Exploring a nanobody against a molybdopterin synthase subunit

The target is a bacterial molybdopterin synthase sulfur carrier subunit.

Target sequence: MRVNVHFYGFVRDVVDTSRIAIETSQDISVRELLDLASKRFGEALRERLLSGSGELQANVRVFVGEDETASLETPISDGQNGSTEVKVFVLSATAGG

Starting nanobody, numbered sequentially along the chain: QVQLQESGGGSVQPGGSLTLSCAASGYGVIVLATGWFRQAPGKENEGVAAINGEGDSTTYADSVKGRFTISRDNAKDTVYLRMNSLKPEDTAIYYCASIRRSRRTGRTRLYWGQGTQVTVSS

The predicted pose of the binder on its target:
């Protein structure tokens, strides 16, 4: 399946493009998707999105399609035509909002 | 159920000003955040500015800091983007997006407007 990941908000300084496509032959979770994105853009992105304990930062929201993900461990399902849209919003410069 | 409508776009010369509005309609939701995004032909969608539901925290892209101001009128459920000192590179379709939680279901969803064109040409 193909997962198209879009980055919005206060993230431009840690990503060099606002959109990437990730192709995988296996089910992946939202956490695995964010890990793959962090390999692409570096540890600065991981630190912007995740706390030291591995939770989403308070100012970060992730949407699979139109709905916010219930958990980082939720598997991403194939969308129509074998692709899925994931949107990552960073809502402020700091995690305190 | 929730609909966002952008307005206020148009054509201006470099150095001009425009104010965009993003008016929401619909009931039974809590506003968590609203942002402005833009896409120029042949370019990627980029974030411009965002404001939280309370209106006390704002974020701007570096390319617009000092020139654009985002604000919120909670009574009208409307978010504004005041754009000053406009440059040709600000030419794009501007979209608003809002993150809202349903009071009935508790689900948080993303809503997009239809977009409004801003053209800055000499």
């Amino acid at each position: 399946m193909r997962v198209n990941v879009h980055f919005y908000g206060f993230v431009r300084d840690v990503v060099d493009t606002s959109r990437i496509a990730i192709e995988t032959s296996q089910d992946i979770s939202v956490r695995e998707l964010l890990d793959l994105a962090s390999k692409r853009f570096g540890e600065a992105l991981r630190e912007r999105l995740l706390s030291g304990s591995g939770e989403l930062q308070a100012n970060v929201r992730v949407f699979v399609g139109e709905d916010e993900t219930a958990s980082l461990e939720t598997p991403i399902s194939d969308g129509q035509n074998g692709s899925t849209e994931v949107k990552v919003f960073v809502l402020s410069a700091t995690a305190g909002g | 159920q929730v609909q966002l409508q952008e307005s206020g776009g148009g054509s201006v010369q470099p150095g001009g000003s425009l104010t965009l509005s993003c008016a929401a309609s619909g009931y039974g939701v809590i506003v968590l955040a609203t942002g402005w995004f833009r896409q120029a032909p042949g370019k990627e969608n980029e974030g411009v500015a965002a404001i939280n539901g309370e209106g006390d925290s704002t974020t701007y892209a570096d390319s617009v800091k000092g020139r654009f101001t985002i604000s919120r009128d909670n009574a009208k459920d409307t978010v504004y983007l005041r754009m000053n000192s406009l440059k040709p590179e600000d030419t794009a379709i501007y979209y608003c997006a809002s993150i809202r939680r349903s009071r009935r279901t508790g689900r948080t969803r993303l809503y997009w407007g239809q977009g409004t064109q801003v053209t800055v040409s000499s």

Every structure and binding outcome here is a computer prediction, not a measurement.

Q: The first trial swaps Arg107→Lys in the binder's CDR3 loop, where the arginine has no steady target contact. Is this predicted to improve on the starting design?

A: No, it is roughly equal. Lysine finds no lasting partner either. The starting design remains the template, the best design so far, on which each swap is made.

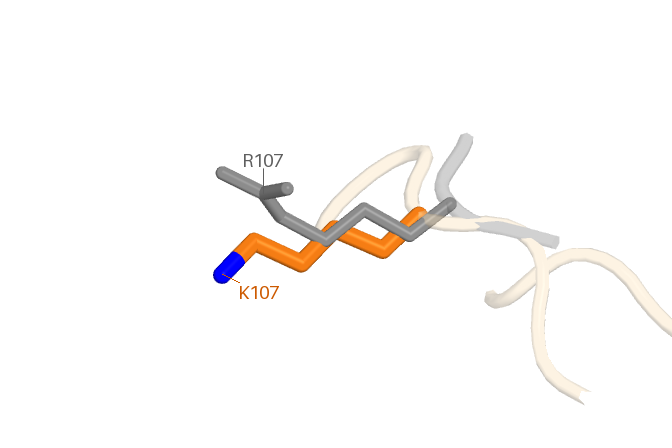
Arg107→Lys, with the old side chain gray and the new one orange; target residues, blue in close-ups, are too distant to appear here. Dashes in these pictures mark polar contacts in a single prediction; a bond that most other predictions lack is treated as absent in the text.

Q: Binder Arg109, in CDR3, forms a salt bridge with target Asp67. Does Arg109→Glu tend to improve or spoil binding?

A: It tends to spoil predicted binding. The complex has no reliable modelled arrangement, but replacing a positive charge with a negative one beside Asp67 probably turns attraction into repulsion.

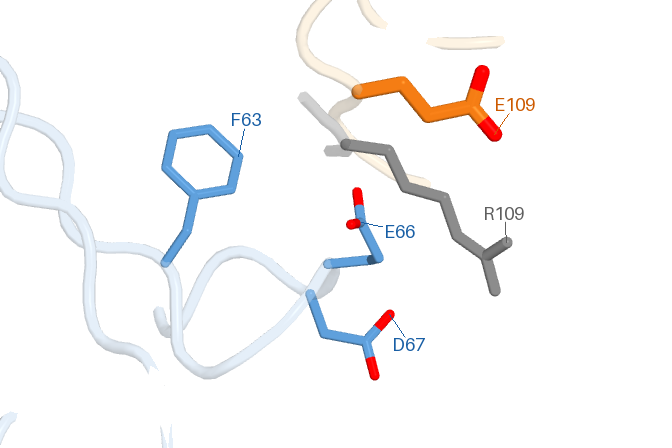
Arg109→Glu beside target Phe63, Glu66 and Asp67.

Q: Binder Ile99, also in CDR3, rests against target Arg61, Phe63 and Leu91. Following Ile99→Phe, how does the binder compare with the template?

A: It is predicted to bind worse. Its placement is too uncertain to read contacts from, though a rigid ring may fit poorly where the smaller isoleucine sits.

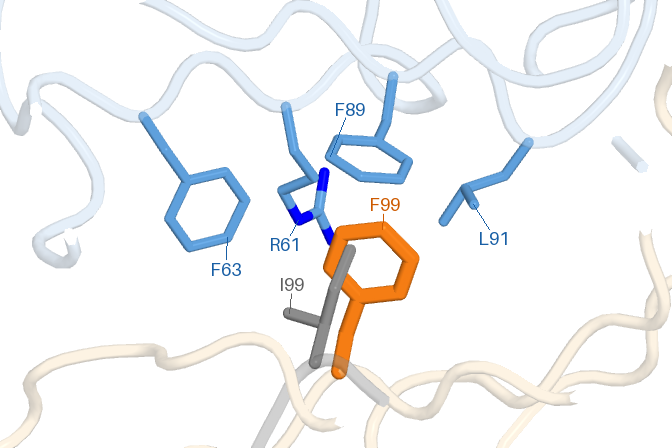
Ile99→Phe among target Arg61, Phe63, Phe89 and Leu91.

Q: Binder Asn52, in CDR2, has no consistent target partner. Does Asn52→Glu leave the target more firmly bound?

A: No, about as firmly in the prediction. Glutamate grazes target Leu91, and binder Glu44 gains contact with target Arg12, without evident benefit.

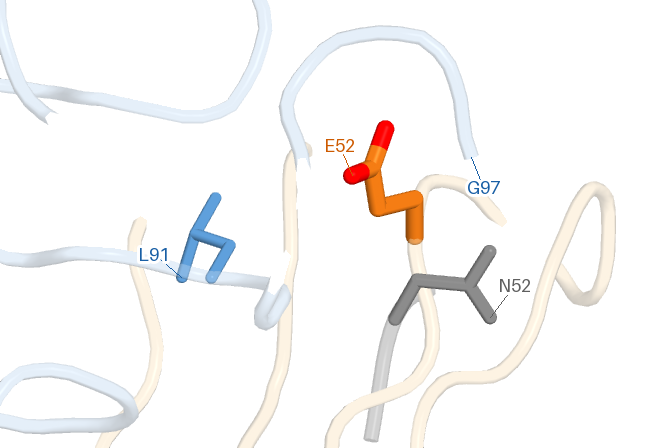
Asn52→Glu near target Leu91 and Gly97.

Q: Ser57, in the binder's CDR2, also lacks steady contact. Were the binder to carry Ser57→Ile, how would it fare?

A: Likely on par with the template. Isoleucine adds hydrophobic surface but does not settle against the target.

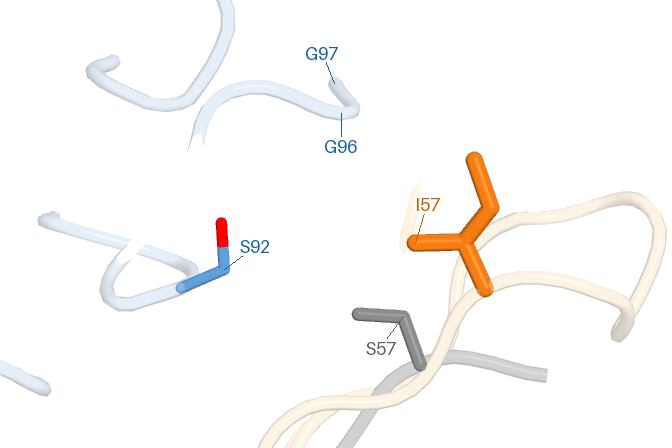
Ser57→Ile near target Ser92, Gly96 and Gly97.

Q: Is Ser57→Asn, a polar swap at the same unengaged position, predicted to be an improvement?

A: No, it is roughly equal. The amide can make hydrogen bonds but finds no stable partner on the target.

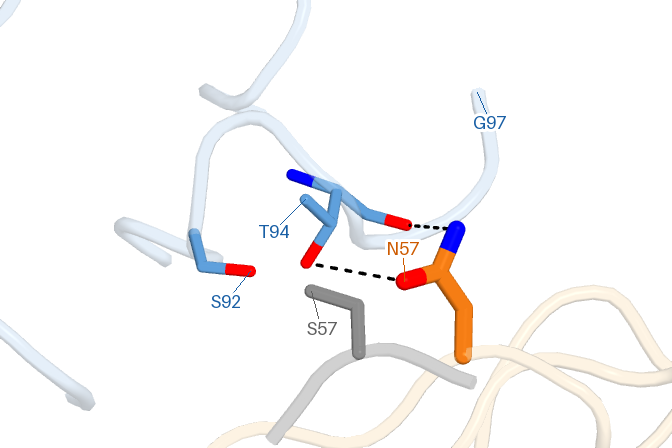
Ser57→Asn near target Ser92, Thr94 and Gly97.

Q: Does Ser57→Thr, which keeps the hydroxyl and adds a methyl group, improve or spoil predicted binding?

A: It seems to do neither. Like serine, threonine makes no lasting contact.

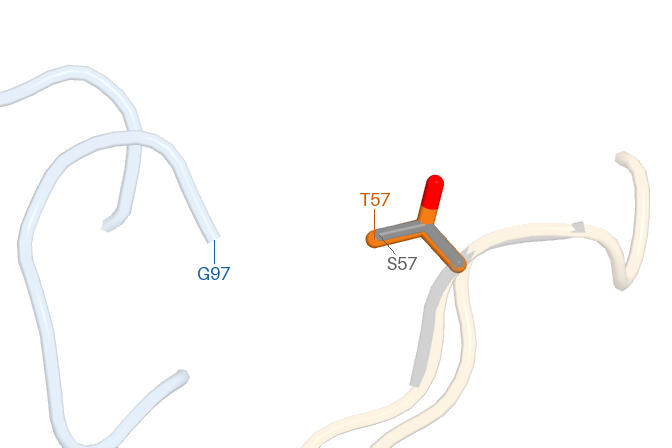
Ser57→Thr near target Gly97, with the old binder overlaid on the new pose.

Q: Binder Arg101, in CDR3, has no steady hold on the target. Following Arg101→Gln, how does the binder compare?

A: It is predicted to bind comparably. Glutamine is likewise unengaged, suggesting that this charge is dispensable.

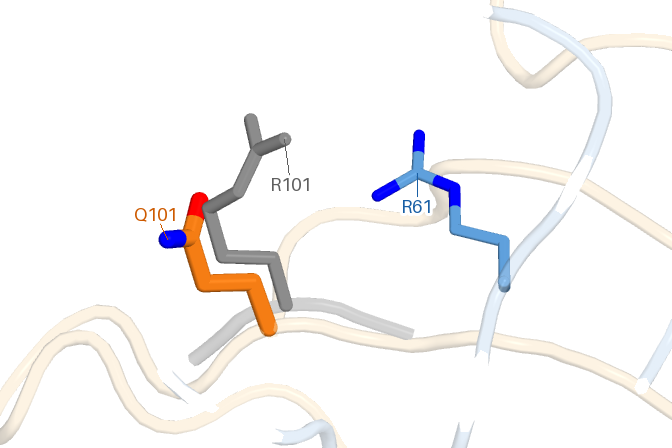
Arg101→Gln near target Arg61.

Q: Back at the binder's unengaged Ser57, does Ser57→Arg hold the target more firmly?

A: No, the modelled hold is much the same. Even this long, charged side chain finds no regular partner, so the template is still the starting design.

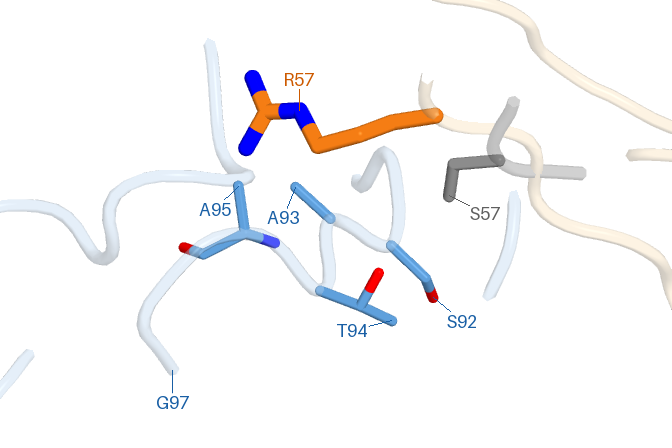
Ser57→Arg near target Ser92, Ala93, Thr94, Ala95 and Gly97.

Q: Binder Ala33, in CDR1, only brushes target Leu91. Were the binder to carry Ala33→Trp, how would it fare?

A: Likely better than the template. Tryptophan lies against target Phe89 and Leu91 and hydrogen bonds to the Leu91 backbone, while binder Ala50 gains contact with target Phe10. The large ring probably covers hydrophobic surface that alanine cannot reach. This swap joins the template.

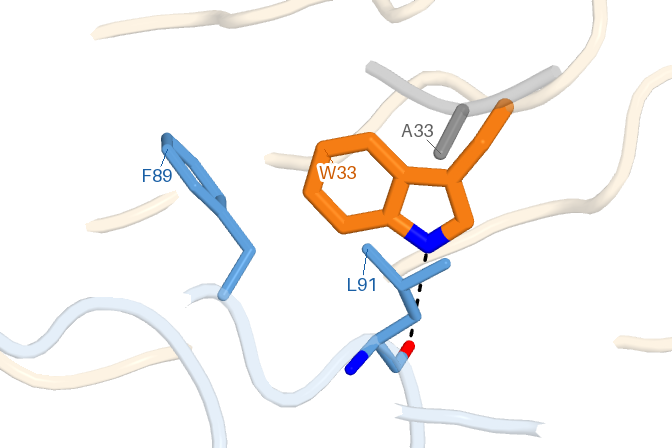
Ala33→Trp beside target Phe89 and Leu91.

Q: Binder Thr108, in CDR3, touches target Glu68, and their backbones share a hydrogen bond. Is Thr108→Val predicted to be an improvement?

A: Yes, and it is carried forward. Valine keeps both interactions, although binder Arg109 loses a salt bridge it had with target Glu66. The contacts do not explain the gain; valine's preference for an extended backbone may help.

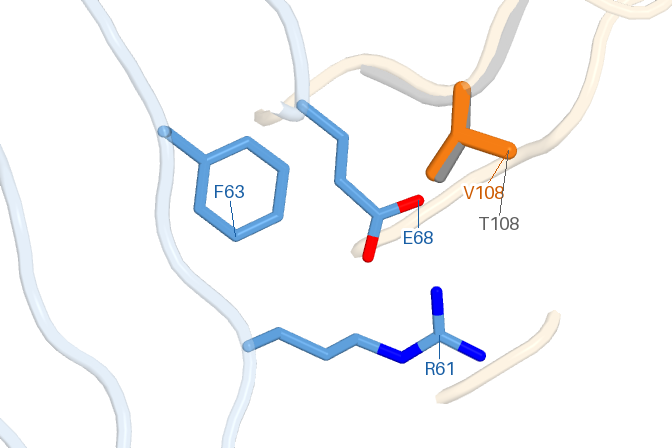
Thr108→Val beside target Arg61, Phe63 and Glu68.

Q: Binder Thr59, in CDR2, sits against target Phe10 and Ser92. Does Thr59→Ile tend to improve or spoil binding?

A: It tends to spoil predicted binding. Isoleucine keeps those contacts, but binder Trp33 and Asn45 lose hydrogen bonds to the target backbone. Among other shifts, binder Arg101 approaches the similarly charged target Arg61. The larger, nonpolar side chain may disturb the wider fit.

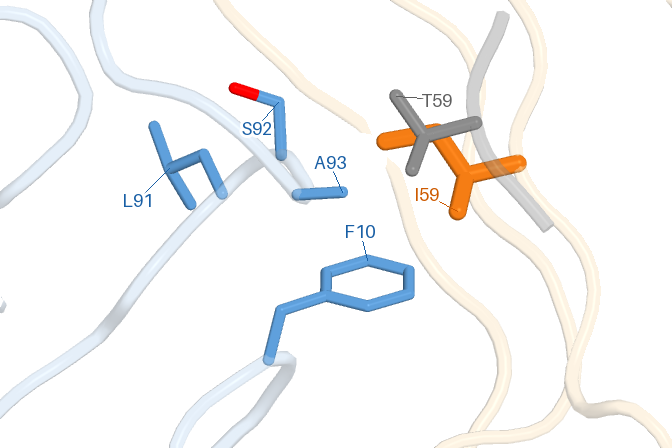
Thr59→Ile near target Phe10, Leu91, Ser92 and Ala93.

Q: Binder Leu110, in CDR3, contacts target Phe63, Lys87 and Phe89, and makes a backbone hydrogen bond with target Glu66. Following Leu110→Ile, how does the binder compare?

A: It is predicted to bind comparably, so leucine stays. Isoleucine retains only the phenylalanine contacts, suggesting that these matter most here. Binder Asn45 also loses its hydrogen bond to target Phe7.

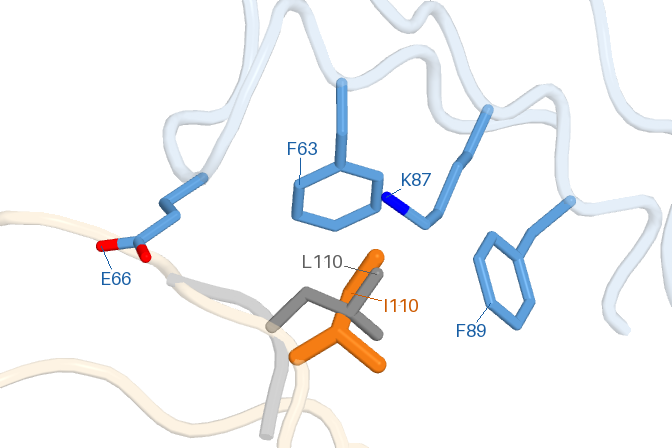
Leu110→Ile among target Phe63, Glu66, Lys87 and Phe89.

Q: Does Leu110→Pro, replacing that same leucine, leave the target more firmly bound?

A: Yes, more firmly in the prediction, and proline enters the template. Like isoleucine, it keeps only target Phe63 and Phe89. Elsewhere, binder Ile99 reaches target Phe89, binder Val108 meets target Phe63, and binder Thr59 hydrogen bonds to the backbone of target Ala93, while binder Asn45 leaves target Tyr8. Proline cannot donate a backbone hydrogen bond, but its ring may hold the loop in a shape that seats its neighbours better.

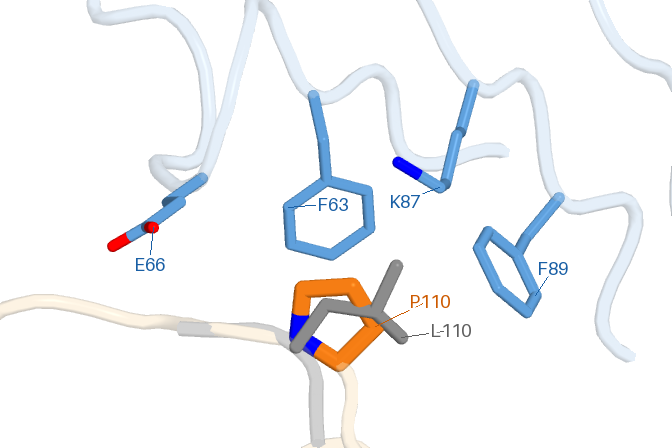
Leu110→Pro among target Phe63, Glu66, Lys87 and Phe89.

Q: Binder Arg109 now forms salt bridges with target Glu66 and Asp67. Were the binder to carry Arg109→Phe, how would it fare?

A: Likely far worse than the template. Phenylalanine merely skims target Phe63 and Glu66. Binder Val108 loses its backbone bond to target Glu68, and binder Trp33 loses contact with target Phe89. Together with the glutamate trial, this suggests that the acidic loop needs a positive partner here.

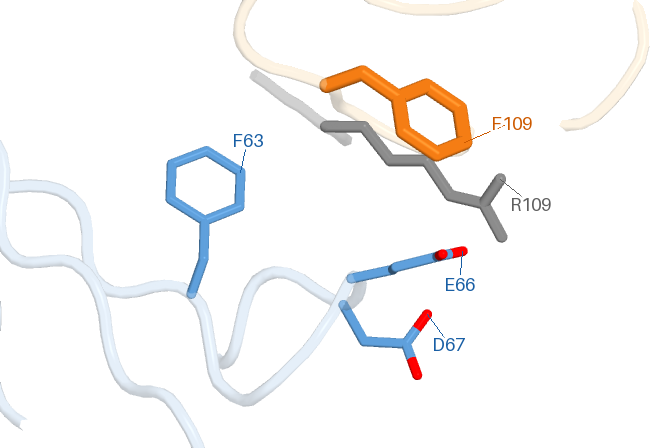
Arg109→Phe beside target Phe63, Glu66 and Asp67.

Q: Binder Ala50, in CDR2, rests on target Phe10. Is Ala50→Trp predicted to be an improvement?

A: No, it is a large step backward. Tryptophan touches target Phe10 and Leu91, but binder Trp33 and Thr59 lose their hydrogen bonds to the target backbone at Leu91 and Ala93. The added bulk probably crowds an already occupied space.

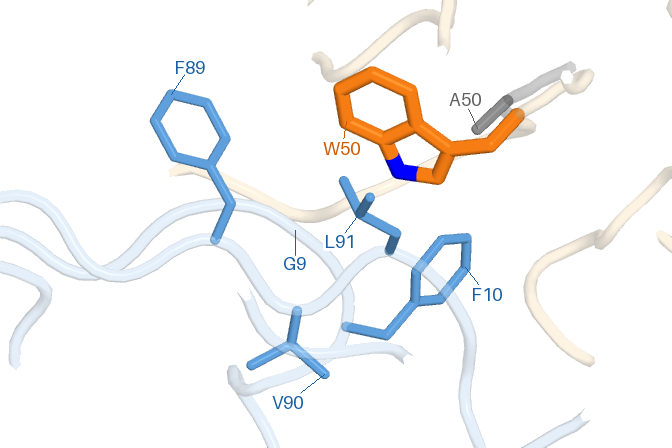
Ala50→Trp near target Gly9, Phe10, Phe89, Val90 and Leu91.

Q: Binder Ile30, in CDR1, makes no persistent target contact. Does Ile30→Arg improve or spoil predicted binding?

A: It seems to do neither. Arginine also stays out of the interface.

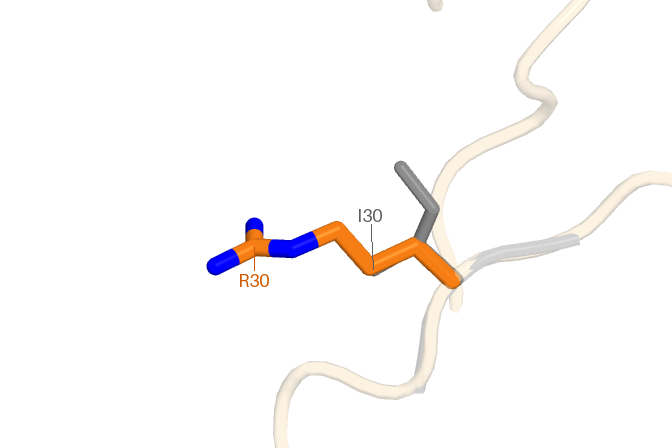
Ile30→Arg, with no target residue near enough to draw.

Q: In the current template, binder Arg107 has a salt bridge with target Asp67. Following Arg107→Lys in this setting, how does the binder compare?

A: It is predicted to bind comparably. Lysine preserves the bridge, so either positive side chain seems to serve. The template keeps arginine.

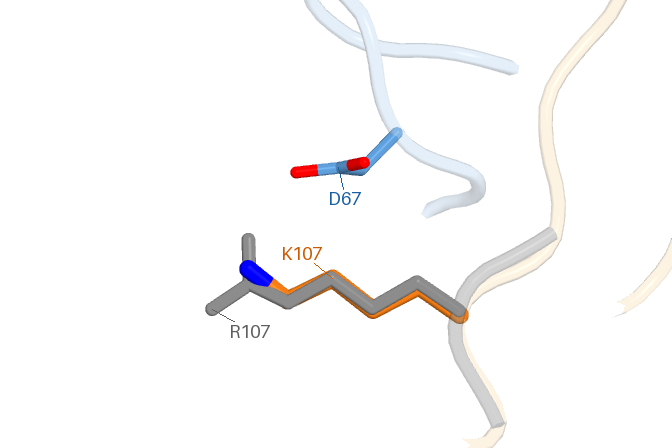
Arg107→Lys beside target Asp67.

The best design overall carries Ala33→Trp/Thr108→Val/Leu110→Pro. It is predicted to bind far better than the starting nanobody, and its interface is modelled with confidence.

Final sequence: QVQLQESGGGSVQPGGSLTLSCAASGYGVIVLWTGWFRQAPGKENEGVAAINGEGDSTTYADSVKGRFTISRDNAKDTVYLRMNSLKPEDTAIYYCASIRRSRRTGRVRPYWGQGTQVTVSS

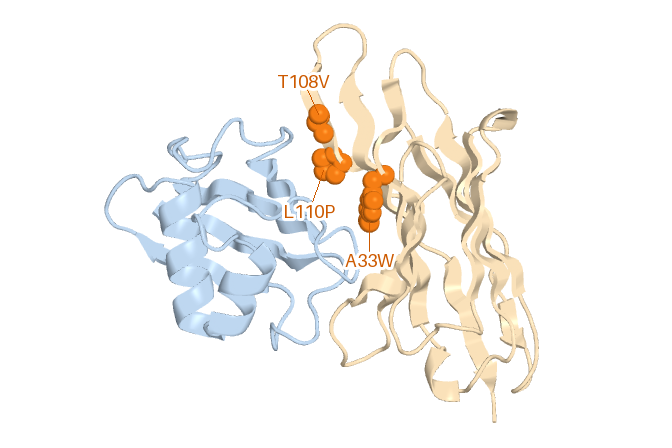
The final complex, with the target pale blue, the binder pale orange and the side chains changed by Ala33→Trp/Thr108→Val/Leu110→Pro as orange spheres.

The predictions favor a binder that covers the target's hydrophobic Phe63, Phe89 and Leu91 with well-fitted side chains: tryptophan at binder position 33, isoleucine at 99, valine at 108 and proline at 110. The binder's framework aromatics Phe37 and Trp112 meet target Tyr8 and Phe89, and its residues 44 to 47 add contacts and hydrogen bonds, though none of these is varied here. Beside target Phe10, the small binder residues Ala50 and Thr59 are preferred. Target Glu66 and Asp67 favor a positive partner, particularly binder Arg109, while position 107 accepts arginine or lysine.

The predictions argue against removing or reversing the charge at binder position 109, placing bulky aromatics at 50 or 99, and putting isoleucine at 59. The swaps tried at 30, 52, 57 and 101, where the binder has little contact, offer no expected gain.